Antibody variants against a Streptomyces peptidase inhibitor family I36 protein

The target is a peptidase inhibitor family I36 protein from Streptomyces: MTENHGRSRRTWVRGMVAVATGFSAALTMASTAGAATHSAGTAAKVAASCPYEYFCAYPGRNFTGTPILMYRCVEREIPWTSVGSWINNQTPGTSAQFRSSDHVTRWRDGGAYSWDTDADWSWVYWVKPC

The starting antibody Fv, numbered sequentially along each chain, is: VH: QVQLQESGPGLVKPSETLSLTCTVSGFSVSDLNLHWVRQAPGKGLEWLGVILLGGLIMYNTPFTSRLTISVDTSKNQFSLKLSSVTAADTAVYYCARELSNALDHWGQGTLVTVSS VL: EIVLTQSPDFQSVTPKEKVTITCRASQSVGSKLHWYQQKPDQSPKLLIKHASTLESGIPSRFSGSGSGTDFTLTINSLEAEDAATYYCQQSSIGRWTFGQGTKLEIK

Structure prediction before any mutation:
Amino acid sequence: MTENHGRSRRTWVRGMVAVATGFSAALTMASTAGAATHSAGTAAKVAASCPYEYFCAYPGRNFTGTPILMYRCVEREIPWTSVGSWINNQTPGTSAQFRSSDHVTRWRDGGAYSWDTDADWSWVYWVKPC
Amino acid sequence: QVQLQESGPGLVKPSETLSLTCTVSGFSVSDLNLHWVRQAPGKGLEWLGVILLGGLIMYNTPFTSRLTISVDTSKNQFSLKLSSVTAADTAVYYCARELSNALDHWGQGTLVTVSS
Amino acid sequence: EIVLTQSPDFQSVTPKEKVTITCRASQSVGSKLHWYQQKPDQSPKLLIKHASTLESGIPSRFSGSGSGTDFTLTINSLEAEDAATYYCQQSSIGRWTFGQGTKLEIK
């Protein structure tokens, strides 16, 4: 990203595309818990689509909407400005960096495994998952 | 109106499995993160674990080998099983829901006594 | 694991006085610190979320402040029904933890 990054405003109201099919991908992904249940024949809501070793950023509250799944330790753009959510399901102790438009880390999560159901994306332009 | 209510046996023998069910109304167990918390008599609150929306589960470290949390969406219930119990597991057990990263509604609690 | 240490463990307080309870975290929790009230033989009740946000239906005499590692719950004019045990709780790092509790009694 460039030195004019401050112009890269996330002014479009919602980047949500159609409801993701992540429901099906997460039906049996309870690998770390072993006790997760899924209702493949039931109207399952949003399956947790955050696999082990990933940081997952969601545009909606309570892990709703199509997430950005982050596996590699590289900075990713957060295109939303509304209240969303995230899950840090990375390896234990791995902490994600939350960065403002100038790519400066202003906050870090507490490390894996952690989550926020009501993340304020309005100031977060970038996340580096480690 | 949001309500959570714990149910299950109040007395469990040492080495057996403690089993509890939380029945939920006013919201769906599939919509919000759901937690178990316990409190030994005269002691503070101890977080046991959570089932996140979508089925990911995390247990508090001391319980990872003995604790199972599960959900039954058709009955709007979620459950706790704690195996190999001892007298140290005697406590009031609470189910609670998470909203905005805090536990905004709690069940009334149920006392489980582990005794021969 | 984050250890939350409350102070004091116990306090006997006169009605209408100001009461301050502190919670110190072993490492930063940002603003992900919440306060609960538990009256005898009752379930915990959420008072304050995110360090300073008063939960709906909680009297305005309750307030919270702090960030990082040092947090304070304040009751500005104690009432008799405020006799309870107060707990802080962090949600910053997985394996949520509670403070050991602060018991308030009325003189």

All structures and binding effects described here come from computational prediction rather than experiment.

The first mutant has serine in place of heavy Asn33, and predicted binding is weaker. Asn33 only grazes target Phe63, Trp115 and Thr117. Its extra length may help support the site, but the mutant cannot be placed reliably on the target, so the cause is uncertain.

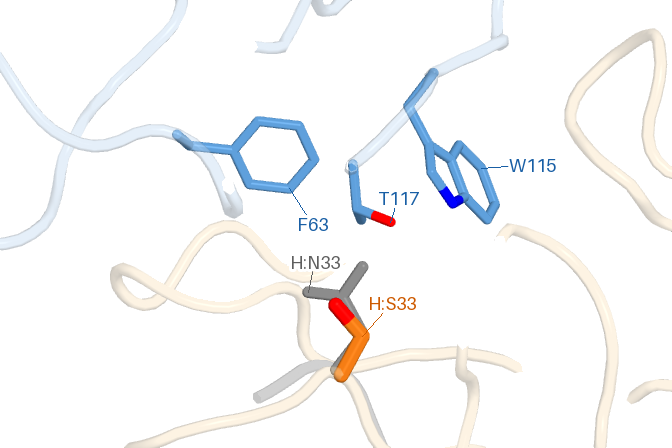
Serine (orange) in place of heavy Asn33 (gray), with target Phe63, Trp115 and Thr117 in blue. Only one of the repeated predictions is pictured each time, with dashes for its possible hydrogen bonds; the discussion ignores those that don't recur across predictions.

With glutamine in place of heavy Leu52 and methionine in place of heavy Leu56, predicted affinity decreases. Leu52 rests against target Trp115 and Leu56 against target Ile87. A polar amide plausibly suits the tryptophan ring less well than leucine does, although no dependable complex emerges and either change could be responsible.

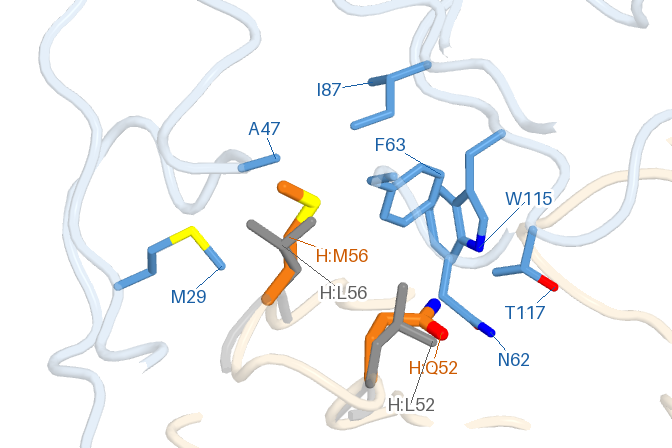
Heavy Gln52 and Met56 overlaid on the leucines, with target residues including Phe63, Ile87 and Trp115.

Leucine in place of heavy Val50, together with glutamine in place of heavy Ile57, makes predicted binding much weaker. Val50 lies against target Trp115, whereas Ile57 only brushes target Tyr113. The larger leucine may crowd the tryptophan, but the mutant's position is uncertain and the two effects cannot be separated.

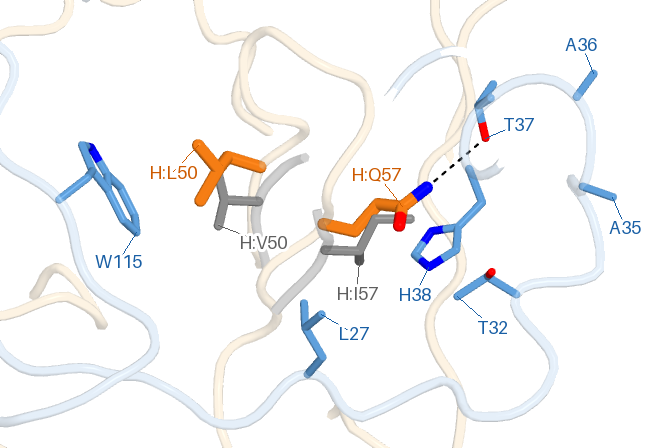
Heavy Leu50 and Gln57 in place of valine and isoleucine, with target residues including Thr37, His38 and Trp115.

The next mutant puts isoleucine in place of heavy Leu53 and phenylalanine in place of light Ser92, and predicted affinity increases greatly. Ile53 keeps the leucine's contact with target Phe63 and also meets target Asn62. Where Ser92 scarcely reaches target Gly110 and Ser114, Phe92 lies against target Asp109 and Gly110. Closer packing on either loop could explain the gain. This mutant replaces the starting design as the baseline.

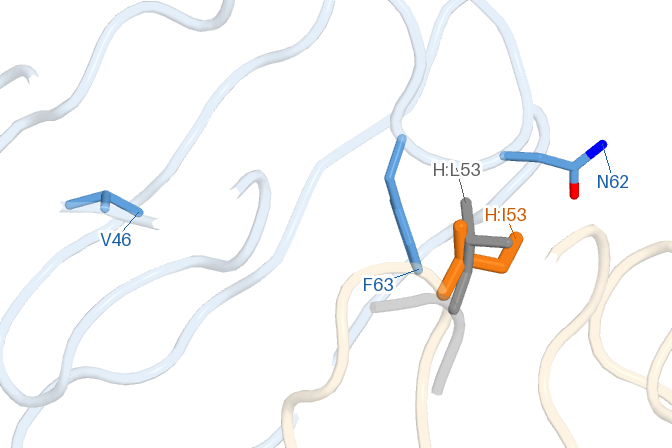
Isoleucine in place of heavy Leu53, with target Val46, Asn62 and Phe63.

Glutamate in place of light Phe92 leaves predicted affinity about the same. Glu92 gives up the contact with target Asp109, but still touches target Gly110 and forms a hydrogen bond to its backbone. The antibody shifts, bringing heavy His35 against target Trp115. These gains may offset the lost ring, and the baseline keeps Phe92.

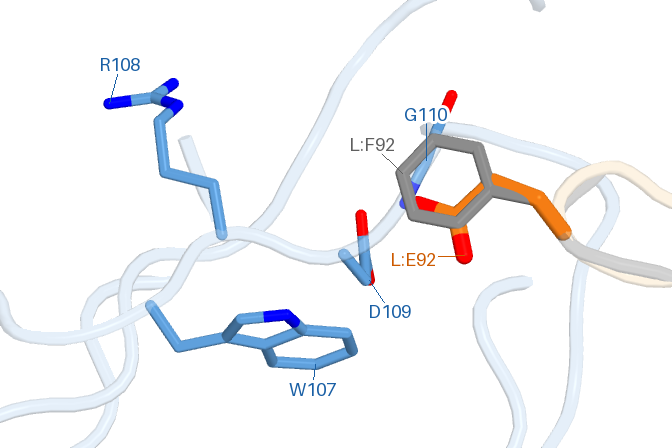
Light Glu92 overlaid on phenylalanine, with target Trp107, Arg108, Asp109 and Gly110.

With tyrosine in place of heavy Asn101, predicted binding is much weaker. Asn101, in the third heavy-chain binding loop, sits against target Asp116. A bulky ring may not fit where the small amide does, though there is no trustworthy model of the mutant complex to confirm this.

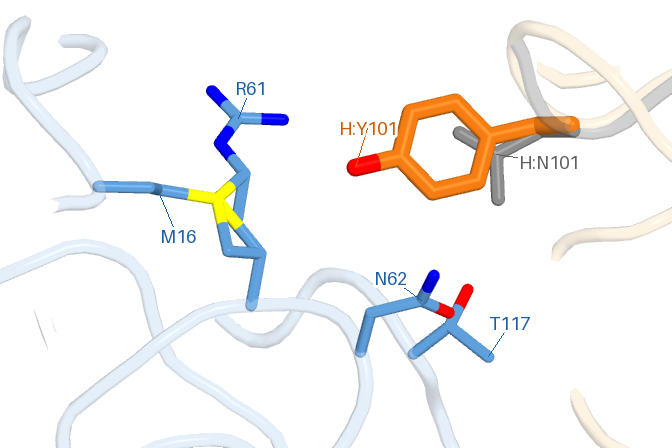
Heavy Tyr101 overlaid on asparagine, with target residues including Arg61, Asn62 and Thr117.

Isoleucine in place of light Phe92 has little effect on predicted binding. Ile92 stays against target Gly110 and exchanges target Asp109 for Trp107, while heavy Leu56 loses a contact with target Asn89. Position 92 evidently does not require an aromatic ring. The baseline is unchanged.

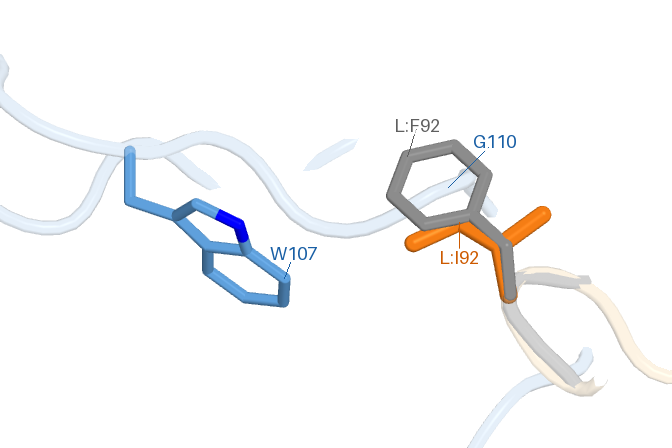
Light Ile92 overlaid on phenylalanine, with target Trp107 and Gly110.

When tryptophan in place of heavy Asn33 accompanies tyrosine in place of heavy Asn101, predicted affinity decreases sharply. In the baseline, Asn33 skims target Phe63, Trp115 and Thr117, and Asn101 meets target Asp116. The mutant's contacts cannot be assigned with confidence. Since Tyr101 alone causes a large loss, this result says little about Trp33.

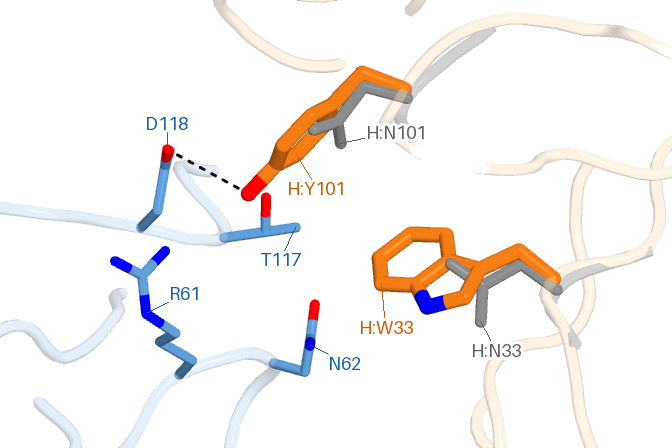
Heavy Trp33 and Tyr101 overlaid on the asparagines, with target Arg61, Asn62, Thr117 and Asp118.

Proline in place of heavy Ile53 gives weaker predicted binding. Isoleucine touches both target Asn62 and Phe63, but proline retains only Phe63. Its compact ring probably covers less of this target loop, and may also constrain the antibody backbone unfavorably.

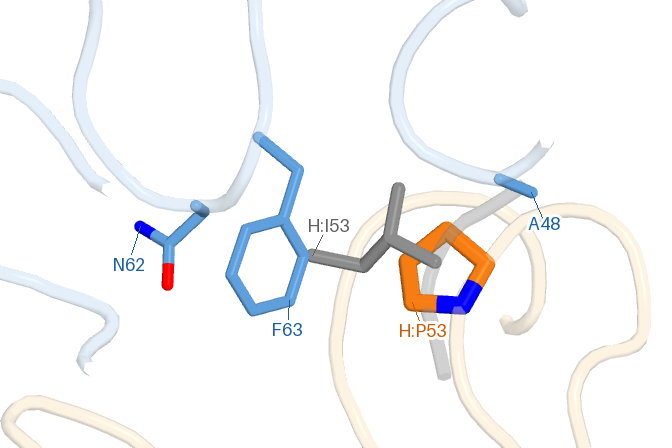
Proline in place of heavy Ile53, with target Ala48, Asn62 and Phe63.

With glutamine in place of heavy Glu98, predicted affinity decreases. Glu98 presses against target Trp115 and forms a hydrogen bond with it, whereas Gln98 makes only glancing contact with target Trp115 and Thr117. A carboxylate generally accepts a hydrogen bond from an indole NH more strongly than an amide does, which may explain the difference. The antibody also moves, separating heavy Ile53 from target Phe63. Heavy Leu56 now meets target Ile87 and heavy Asn101 hydrogen-bonds to target Asp118, apparently without making up the loss.

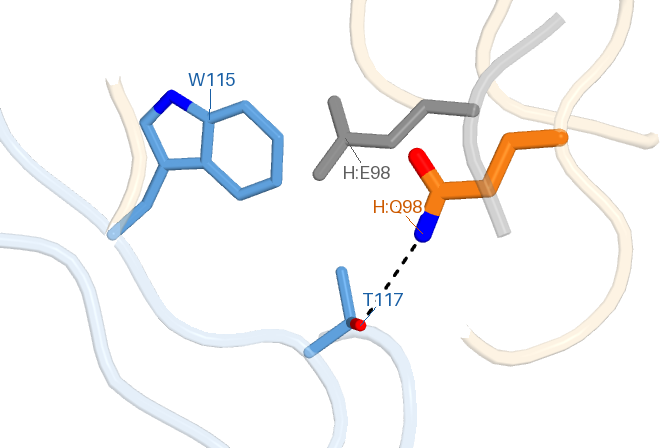
Glutamine in place of heavy Glu98, with target Trp115 and Thr117.

Serine in place of light Gly30 makes predicted binding stronger. Glycine, lacking a side chain, has no lasting contact with the target. Serine both touches target Trp107 and forms a hydrogen bond with it, so its small polar side chain appears to give the first light-chain binding loop an additional hold. Ser30 joins the baseline.

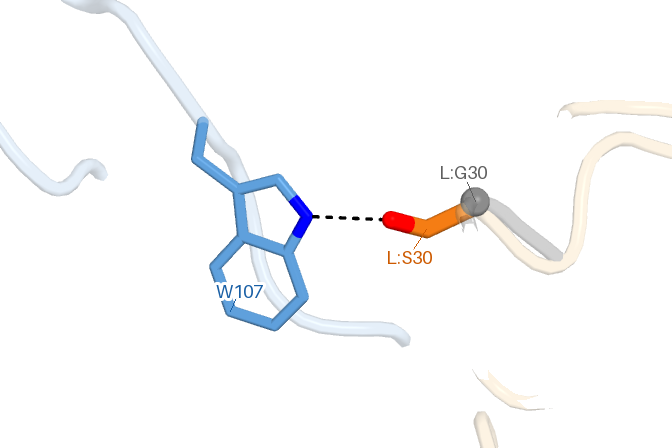
Light Ser30 overlaid on glycine, with target Trp107.

A mutant with glutamate in place of heavy Asp31 and valine in place of light Ile93 has essentially unchanged predicted affinity. Either acidic residue only grazes target Asn62, and valine meets target Gly110 as isoleucine does. Heavy Asn101 gains a backbone hydrogen bond to target Thr117, with no evident net benefit. Neither conservative change is kept.

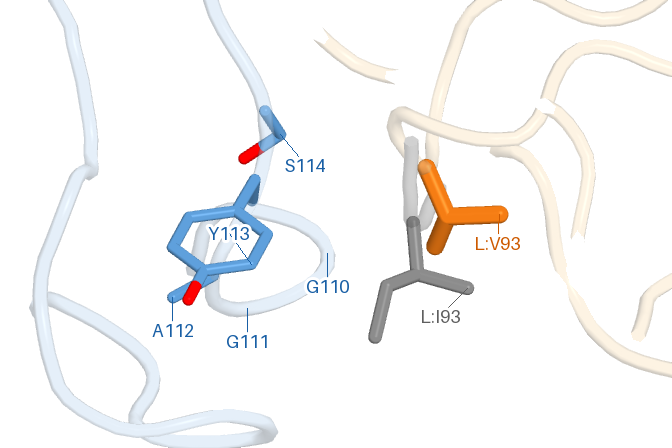
Valine in place of light Ile93, with target Gly110 through Ser114.

With phenylalanine in place of heavy Met58, predicted affinity increases. Methionine rests on target Tyr113, while phenylalanine reaches target Asn89 and Trp115 as well. The broad, rigid ring probably fills this largely aromatic patch more completely. In addition, the backbone of heavy Tyr59 forms a hydrogen bond to target Tyr113, and light Ile93 meets target Gly111. Phe58 is carried into the baseline.

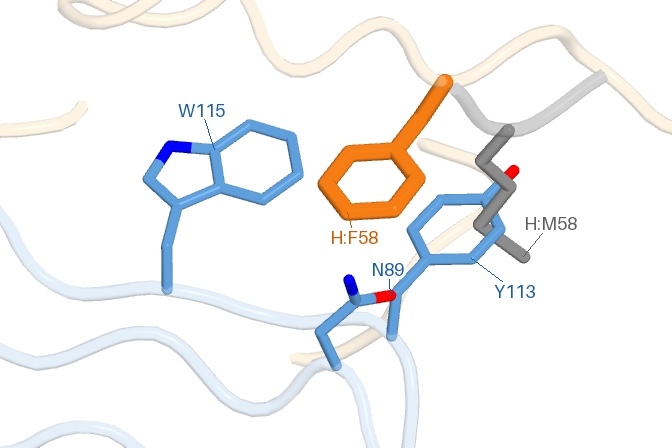
Phenylalanine in place of heavy Met58, with target Asn89, Tyr113 and Trp115.

Combining valine in place of heavy His35 with leucine in place of heavy Val50 makes predicted binding much weaker. Both baseline residues lie against target Trp115; Leu50 still does, but Val35 loses touch with the target. As the antibody shifts, heavy Ile53 leaves target Asn62 and Phe63, and heavy Tyr59 loses its hydrogen bond. New contacts from heavy Asn33, Trp47 and Phe58 do not compensate. Reshaping the pocket around Trp115 seems to disturb the wider interface, though neither change can be singled out.

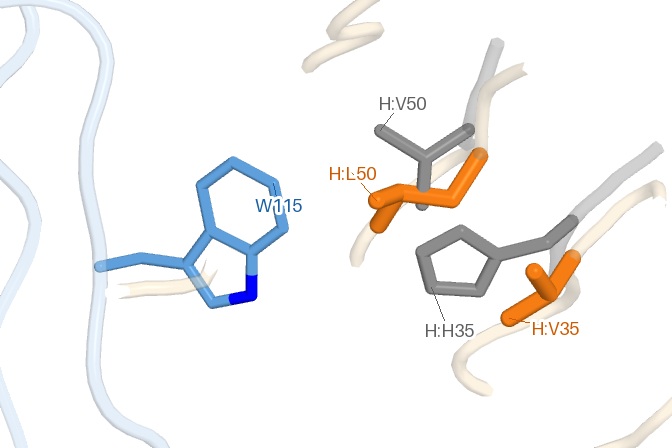
Heavy Val35 and Leu50 in place of histidine and valine, with target Trp115.

With leucine in place of heavy Ile53 and asparagine in place of light Gly94, predicted affinity decreases greatly. Leu53 still touches target Asn62 and Phe63. Asn94 preserves the glycine's backbone-to-backbone hydrogen bond with target Tyr113 and adds packing against that residue. The antibody shifts and heavy Tyr59 loses its bond to Tyr113, but the contacts do not readily explain so large a loss.

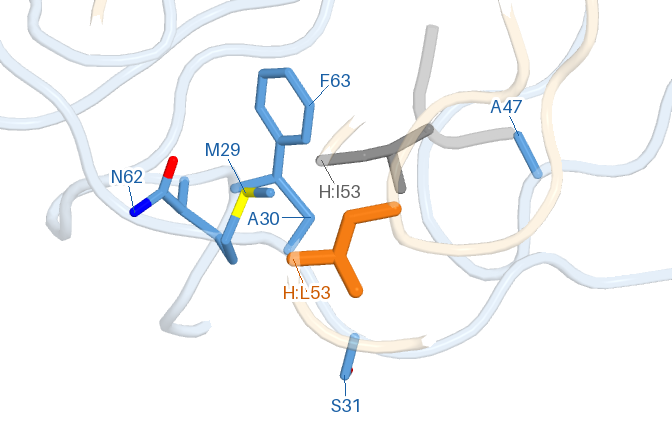
Leucine in place of heavy Ile53, with target residues including Ala47, Asn62 and Phe63.

Glutamate in place of light Gly94 leaves predicted binding about as strong as before. Glu94 keeps the backbone bond to target Tyr113 and also leans against it. This may balance losses elsewhere: the heavy Tyr59 hydrogen bond, and the packing of heavy Phe58 and Glu98 against target Asn89 and Trp115, respectively. Glycine thus appears dispensable here, although the baseline retains it.

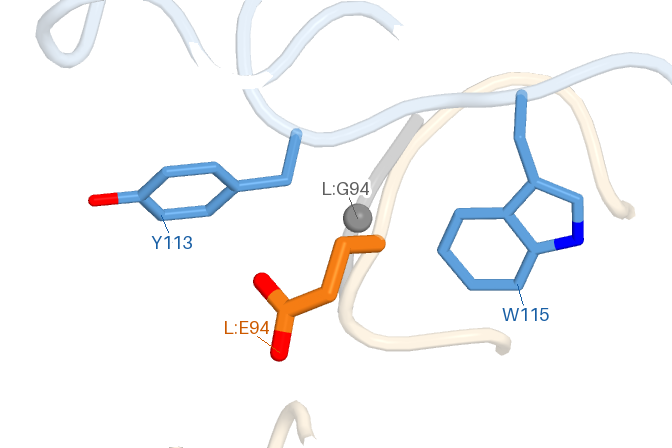
Glutamate in place of light Gly94, with target Tyr113 and Trp115.

The best design overall carries heavy Ile53 and Phe58 with light Ser30 and Phe92, and its predicted binding is much stronger than that of the starting antibody. Its sequence is: VH: QVQLQESGPGLVKPSETLSLTCTVSGFSVSDLNLHWVRQAPGKGLEWLGVILIGGLIFYNTPFTSRLTISVDTSKNQFSLKLSSVTAADTAVYYCARELSNALDHWGQGTLVTVSS VL: EIVLTQSPDFQSVTPKEKVTITCRASQSVSSKLHWYQQKPDQSPKLLIKHASTLESGIPSRFSGSGSGTDFTLTINSLEAEDAATYYCQQSFIGRWTFGQGTKLEIK

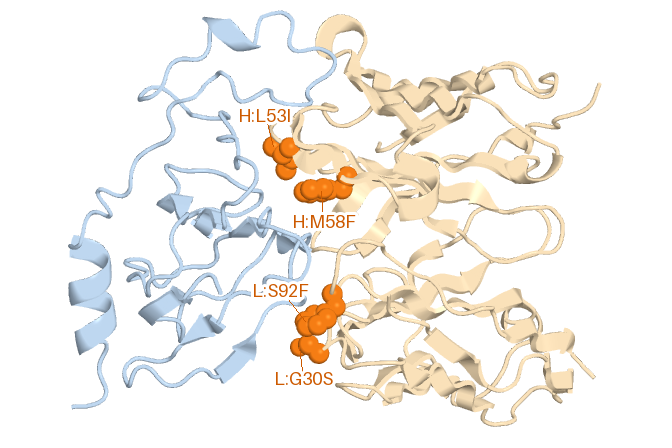
The final complex, with the target pale blue, the antibody pale orange and side chains that differ from the start as orange spheres.

The predictions favor a binder that surrounds target Trp115, using heavy His35, Val50 and Leu52 and light Trp96 for packing, an aromatic ring at heavy position 58, and a hydrogen-bonding carboxylate at heavy position 98. Nearby, they favor a branched hydrophobic residue, here isoleucine, at heavy position 53 against target Asn62 and Phe63. A small amide at heavy position 101 suits target Asp116 and Thr117, accompanied by a salt bridge from light Lys32 to Asp116. A small hydrogen-bonding side chain at light position 30 engages target Trp107. Light position 92 accepts varied side chains that cover target Gly110, while light position 94 holds target Tyr113 through its backbone.

The predictions argue against tyrosine at heavy position 101, glutamine at heavy 98, proline at heavy 53 and serine at heavy 33. They also suggest caution at heavy positions 35, 50 and 52 around target Trp115, although that evidence comes only from paired changes.